A minibinder against a phage gp6-like head-tail connector protein

The target was a phage gp6-like head-tail connector protein from Rhodobacterales: MPFVTVPELKAQLNLDHDLDDALLSHQIDAAEAHVASFIGAPLTDPLPAAIRQAVLMLAAYWYETRETAQAGGAPFAVPFGVHDILQPHRVWVV

The starting design was a 91-residue helical minibinder: ERKKLKNNLRIFFFLARIAAEFFDEDELDEFFELGADGSESSIKSAIKILKSKVSDDDIIKAIDKYADEFKKEFGDIDIDEFKDLFEEAAS

Predicted structure:
Amino acid sequence: MPFVTVPELKAQLNLDHDLDDALLSHQIDAAEAHVASFIGAPLTDPLPAAIRQAVLMLAAYWYETRETAQAGGAPFAVPFGVHDILQPHRVWVV
Amino acid sequence: ERKKLKNNLRIFFFLARIAAEFFDEDELDEFFELGADGSESSIKSAIKILKSKVSDDDIIKAIDKYADEFKKEFGDIDIDEFKDLFEEAAS
């Protein structure tokens, strides 16, 4: 069900191996879930470019910082900039 | 223990925040569609798109506004070098 693919994330990270594909897939799933929660709506096809990029940025950040997340699991902090590019896509509920 | 990112990704996060300061929903989608994919060559393209819609003075103010927050989260960035990238990427 992912809108962003492991090959896309590997291109963002400039990875040329397959050793982490399962981890990358997990990071994408988590990033898509976070983005959907933040904007208040499910992700839909076609995915707007800013949303796609936010998912890639978030997954890449979590992958790059994975070595700091040992027995406690990966940190899911949202890096600078990600929520800001998502803000125009938020569903406002009055 | 440190949260280290590749330099290209750090620069791209900073560019994304600056673009979000000035662009509406449609402009942000266009920004990322046209050239902002996080590669080194796309960084220059993203800067050119930003400069085509926002004055250099406003961009510099935004860089200065967010530099301290960015450093707290991602570590050091050379602000003068980043400003030089904006000047080199004339459109």

The target's site combined a largely nonpolar helical surface (Ala49, Ala50, Met57, Ala60, Tyr61, Ile85) with a loop bearing Pro79 and Phe80. Its polar groups included Gln12, Gln53, Glu64, Asp84 and His89. The binder laid its first two helices across this site, while its fourth met the loop. All structures and changes in binding described here were computed, and none was checked by measurement.

The first variant, Ala16→Glu with Asp37→Ile, ranked far worse than the starting design. No reliable bound structure emerged. Ala16 had lain just against the target's Met57 and Ile85, a poor setting for a charge, and the backbone of Asp37 had hydrogen-bonded to target Gln12. Either substitution could have been responsible.

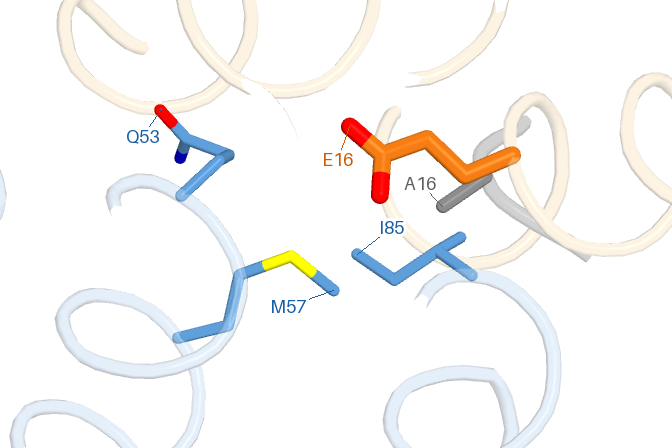
Ala16→Glu laid onto the earlier pose near Gln53, Met57 and Ile85, with the old side chain gray, the new one orange and target residues blue. Each close-up shows one of several predicted models, with close polar atoms joined by dashes; the text follows the consensus of the predictions, so the two can differ.

Asp29→Ala with Phe74→Leu was predicted to be strongly deleterious. The binder's placement became uncertain. Alanine could not supply Asp29's hydrogen bonds to the target's Ala50 backbone and His89, and leucine replaced a ring that had rested on target Tyr61, Pro79 and Phe80.

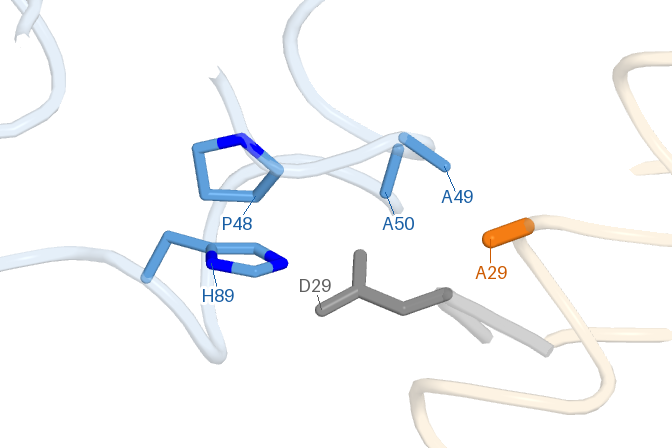
Asp29→Ala beside target Pro48, Ala49, Ala50 and His89.

Asp37→Gly was predicted to be neutral. The backbone hydrogen bond to target Gln12 gave way to light contact with Gln12 and Gln53, suggesting that neither the bond nor the acidic side chain mattered much.

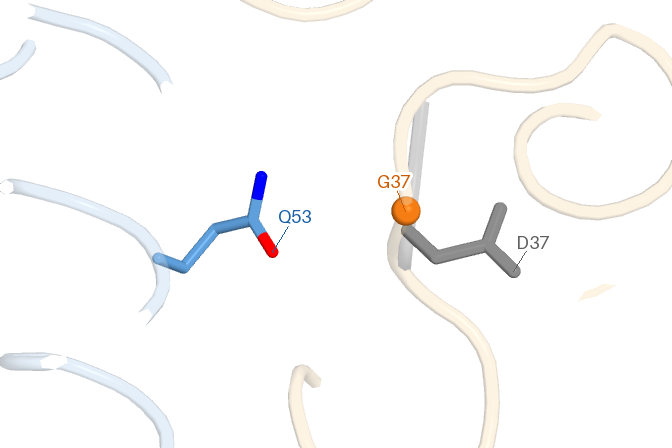
Asp37→Gly beside target Gln53.

Phe12→Ala, Arg17→Trp, Glu25→Asp and Glu33→Phe together scored far below the starting design. The complex could not be modelled with confidence. At stake were Phe12's packing on target Gln53 and Met57, Arg17's salt bridge to target Asp84 and Glu25's hydrogen bond to target His89, though no single loss could be blamed.

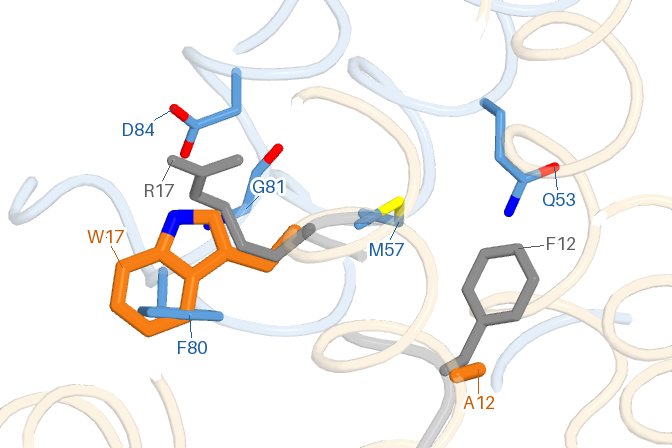
Arg17→Trp and Phe12→Ala laid onto the earlier pose near target Gln53, Met57, Phe80 and Asp84.

Phe12→Met raised the predicted affinity, and this variant became the current lead. Methionine touched the target's Gln53 and Met57 more lightly than the ring had, while the binder's Phe13 gained contact with target Tyr61. The flexible side chain may have let helix 1 settle more favorably.

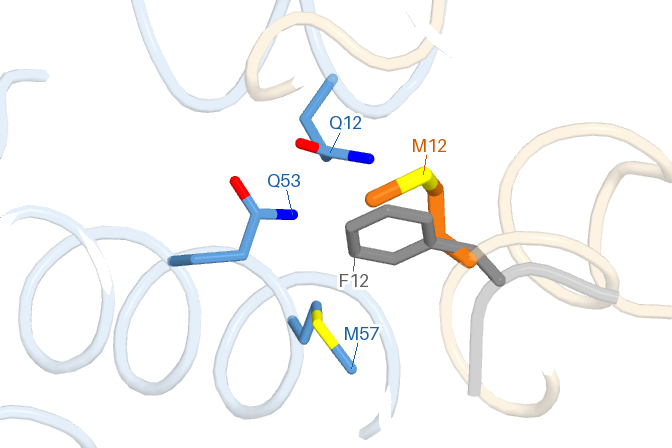
Phe12→Met beside target Gln12, Gln53 and Met57.

Leu9→Lys with Phe13→Asp was expected to hurt badly. No dependable pose was found. Leu9 had covered target Ala60, and Phe13 had lain against target Met57, Tyr61, Pro79 and Val82. Stripping water from two charged groups to bury them there was probably costly.

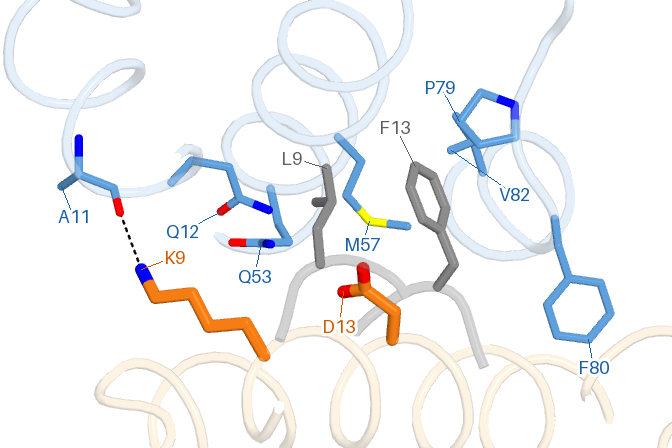
Phe13→Asp and Leu9→Lys near target Gln12, Met57, Pro79 and Val82.

Leu34→Lys ranked level with the current lead. Neither side chain at this helix 2 position kept up any contact with the target.

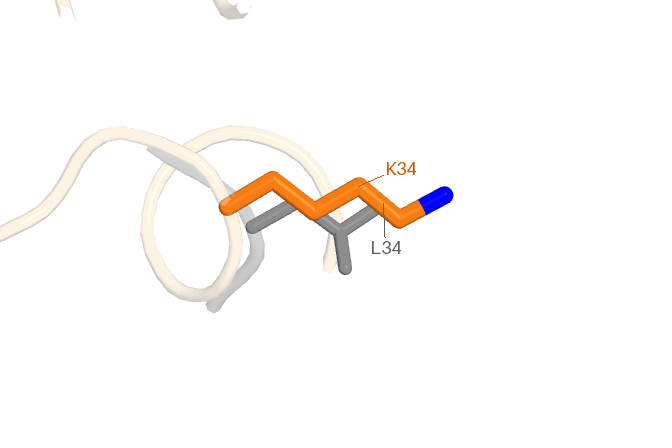
Leu34→Lys, with no target residue close enough to draw.

Predicted affinity was lower with Phe13→Gln, Phe14→Tyr, Asp29→Asn and Asp37→Ile. Tyr14 still lay on target Phe80, but Gln13 kept only Pro79 from the nonpolar patch, and Asn29 lost the bond to target His89. The binder's Leu5 and Lys6 also lost contacts. Poorer coverage of the patch was one plausible cause.

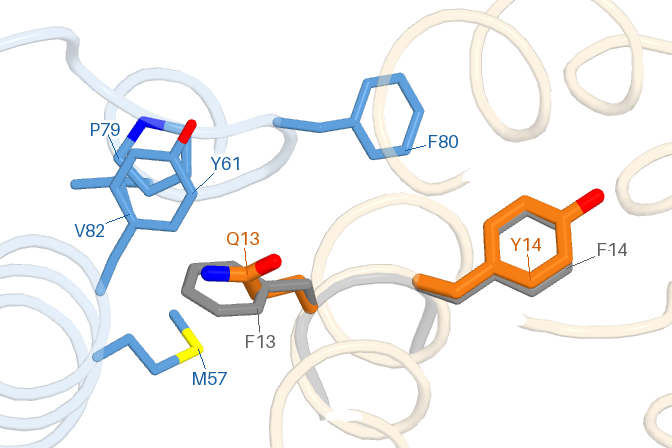
Phe13→Gln and Phe14→Tyr near target Met57, Tyr61, Pro79 and Phe80.

A variant carrying Leu28→Ile, Phe32→Ser, Tyr66→Arg and Phe74→Leu ranked much worse. Its binding position was unresolved. Serine was too small to replace Phe32 across the target's Ala49, Ala50, Gln53 and Ile85, and two rings had been removed from around target Phe80, so several losses may have compounded.

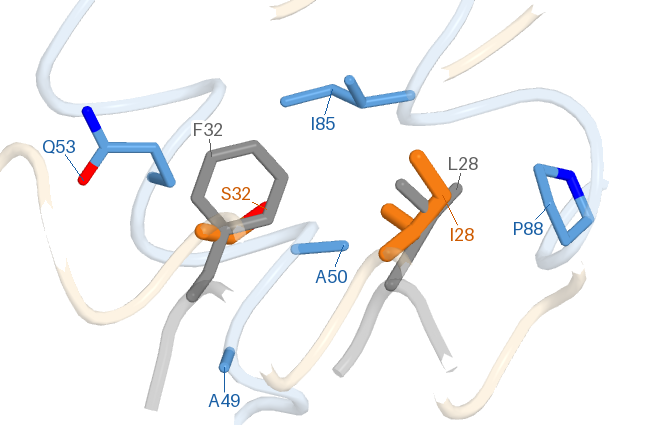
Phe32→Ser and Leu28→Ile near target Ala49, Ala50, Ile85 and Pro88.

Leu9→Val with Phe14→Asn scored below the current lead. The shorter valine no longer packed against target Ala60, and asparagine left target Phe80, as did the binder's Phe74. Both substitutions withdrew nonpolar surface, which probably explained the decline.

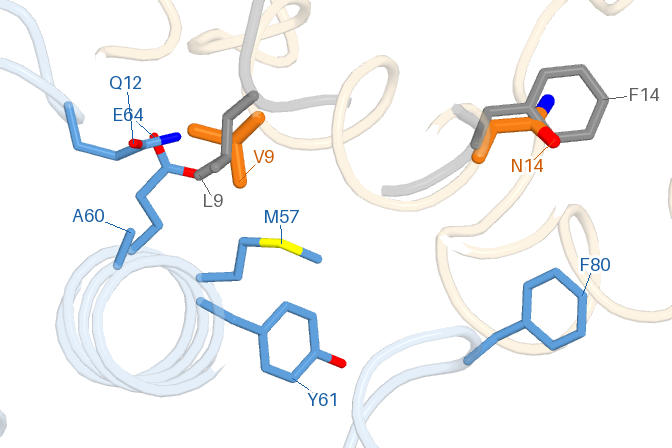
Leu9→Val and Phe14→Asn near target Gln12, Ala60 and Phe80.

Glu1→Ser, Phe13→Met, Asp37→Gly and Gly38→Phe were together predicted to be beneficial, and all were carried forward. Where Gly38 had only grazed the target, Phe38 packed against its Gln12, Leu13 and Ala60. The backbones of binder residues 37 and 38 hydrogen-bonded to target Gln53 and Gln12, respectively. Met13 retained target Tyr61 and Pro79, and the binder's Leu9 gained Met57 and Tyr61. The added ring was an attractive explanation, but it was not tested alone.

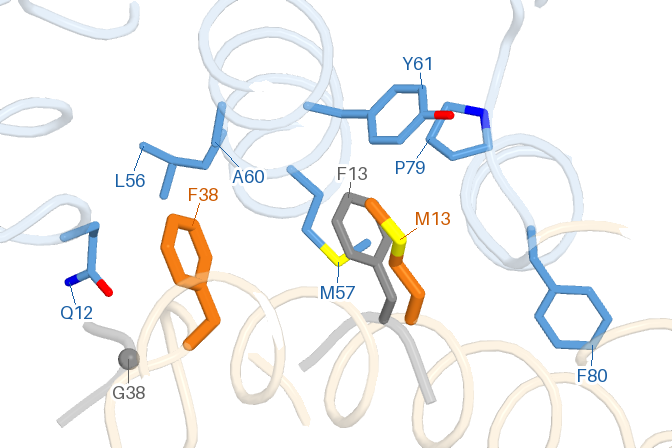
Phe13→Met and Gly38→Phe near target Gln12, Ala60, Tyr61 and Pro79.

Gly35→Ala with Phe86→Tyr was expected to help, and the pair joined the current lead. Ala35 brushed target Gln53, position 86 stayed clear of the interface, and the binder's Met13 gained target Met57. These small changes did not clearly explain the gain, although alanine may have stiffened the loop.

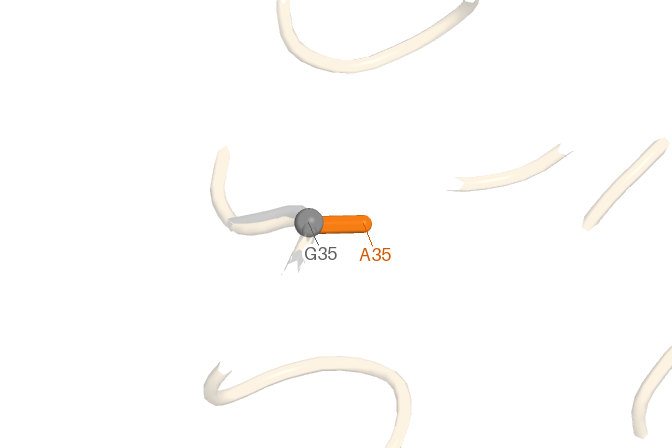
Gly35→Ala, with no target residue close enough to draw.

Glu33→Lys left the predicted affinity essentially unchanged. Both side chains leaned on target Ala49, a contact apparently indifferent to the sign of the charge.

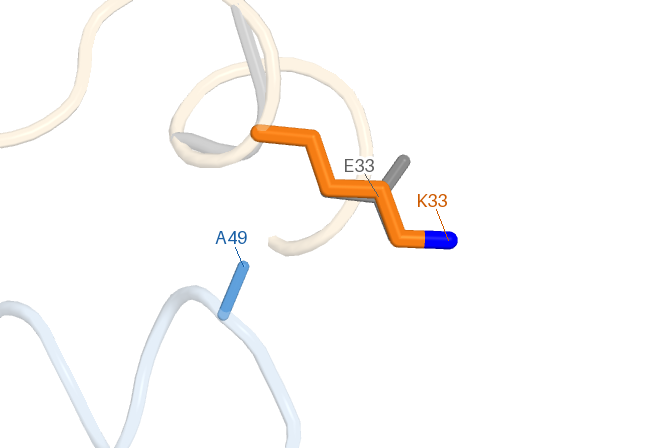
Glu33→Lys beside target Ala49.

Arg17→Lys, Glu33→Trp, Phe38→Thr and Glu69→Met ranked worse as a set. Lys17 preserved the salt bridge to target Asp84 and Met69 stayed on target Phe80, while Trp33 only skimmed Ala49. Thr38 added a hydrogen bond to target Gln12 but gave up the ring's packing on Gln12, Leu13 and Ala60, probably an unfavorable exchange.

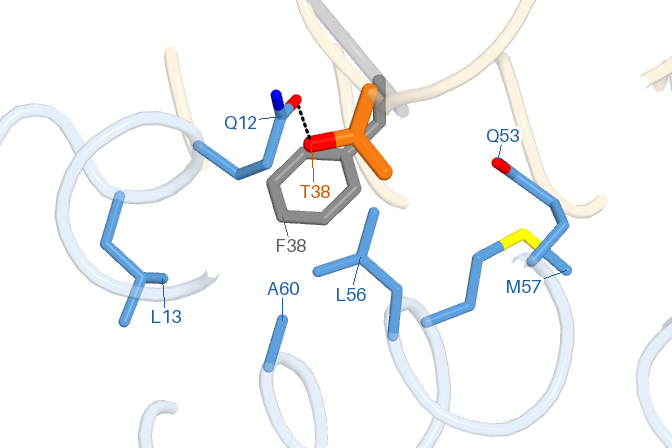
Phe38→Thr near target Gln12, Leu13 and Ala60.

The predicted effect of Leu5→Ile with Asp29→Asn was neutral. Isoleucine kept the contacts with target Leu13 and Asn14. Asparagine lost the bond to target His89 but hydrogen-bonded to the backbone of Ala49 as well as Ala50, suggesting that position 29 did not require a charge.

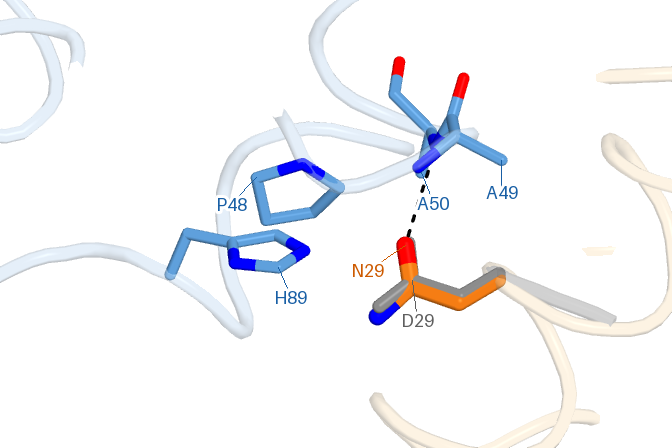
Asp29→Asn beside target Pro48, Ala49, Ala50 and His89.

Ala16→Asn with Phe32→Ile was predicted to be deleterious. Asn16 gained a hydrogen bond to the target's Gly81 backbone, and Ile32 touched the same residues as the ring had. However, the binder's Met12, Glu25 and Asp29 lost contacts with target Met57, His89 and Ala50, respectively. The pair may have disturbed the seating of both helices.

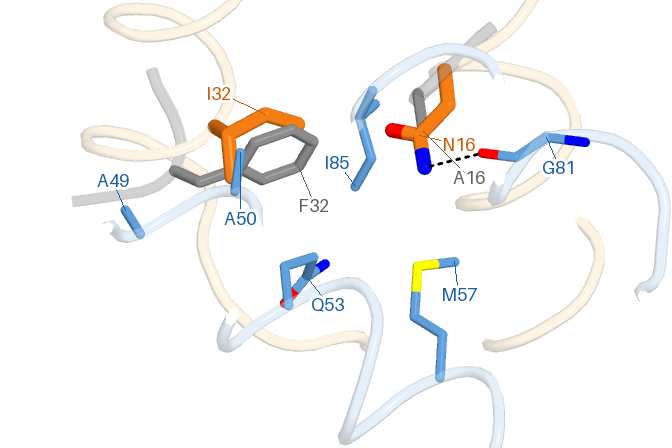
Phe32→Ile and Ala16→Asn near target Ala49, Ala50, Gly81 and Ile85.

Leu5→Val with Gly75→Pro scored above the current lead and replaced it. Valine kept target Leu13 but not Asn14, position 75 remained away from the target, and the binder's Met13 and Phe74 each lost a contact. The interface thus offered no explanation, though proline might have reduced the loop's flexibility.

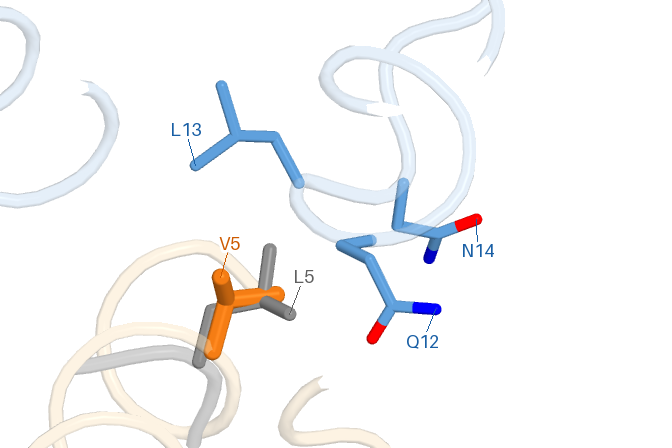
Leu5→Val beside target Gln12, Leu13 and Asn14.

Predicted affinity was much lower with Arg10→Tyr and Phe32→Pro. Tyrosine traded a salt bridge to target Glu64 for packing on Tyr61. Proline lost all the contacts of Phe32 and, lacking a backbone amide hydrogen, may also have distorted helix 2.

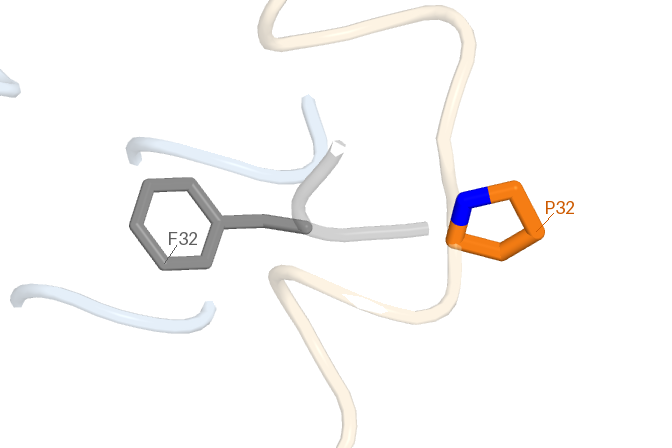
Phe32→Pro, with the old binder laid onto the new pose and no target residue close enough to draw.

The best design overall was the lead reached with Leu5→Val and Gly75→Pro, which also carried Glu1→Ser, Phe12→Met, Phe13→Met, Gly35→Ala, Asp37→Gly, Gly38→Phe and Phe86→Tyr. It ranked far better than the starting design and had a confidently modelled interface.

Its sequence was: SRKKVKNNLRIMMFLARIAAEFFDEDELDEFFELAAGFSESSIKSAIKILKSKVSDDDIIKAIDKYADEFKKEFPDIDIDEFKDLYEEAAS

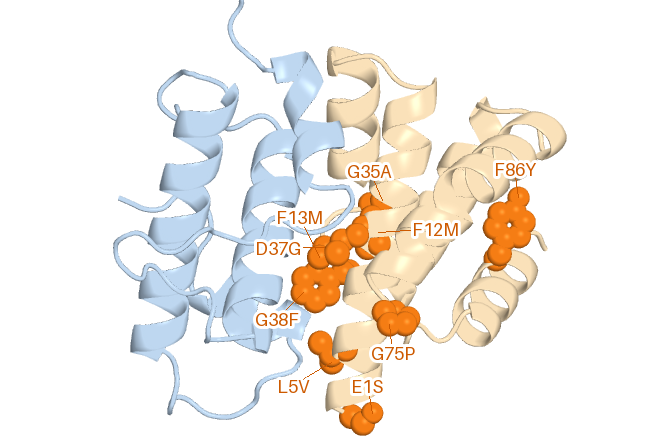
The final complex, with the target pale blue, the binder pale orange and side chains that differ from the start as orange spheres.

For this target, the predictions favored broad nonpolar coverage edged with polar contacts. On helix 1, they favored leucine at position 9 and methionine at 12 and 13 over the target's Met57, Ala60 and Tyr61. The binder's Phe14, Phe70 and Phe74 surrounded the target's Tyr61, Pro79 and Phe80, its Leu28 and Phe32 spanned target Ala49, Ala50, Ile85 and Pro88, and its Phe38 covered target Leu13 and Ala60. At the margins, the favored design had positive side chains at 10 and 17 facing target Glu64 and Asp84, and a hydrogen-bond acceptor at 29 facing the target's Ala50 backbone. Only the methionine at 12 was shown to help on its own, so the other preferences were inferred from combinations and contacts.

The predictions tolerated lysine at binder positions 33 and 34. They disfavored variants that put charged or polar side chains at 9, 13 or 16, replaced the ring at 32, 38 or 74 with something smaller, or stripped nonpolar surface from around target Phe80.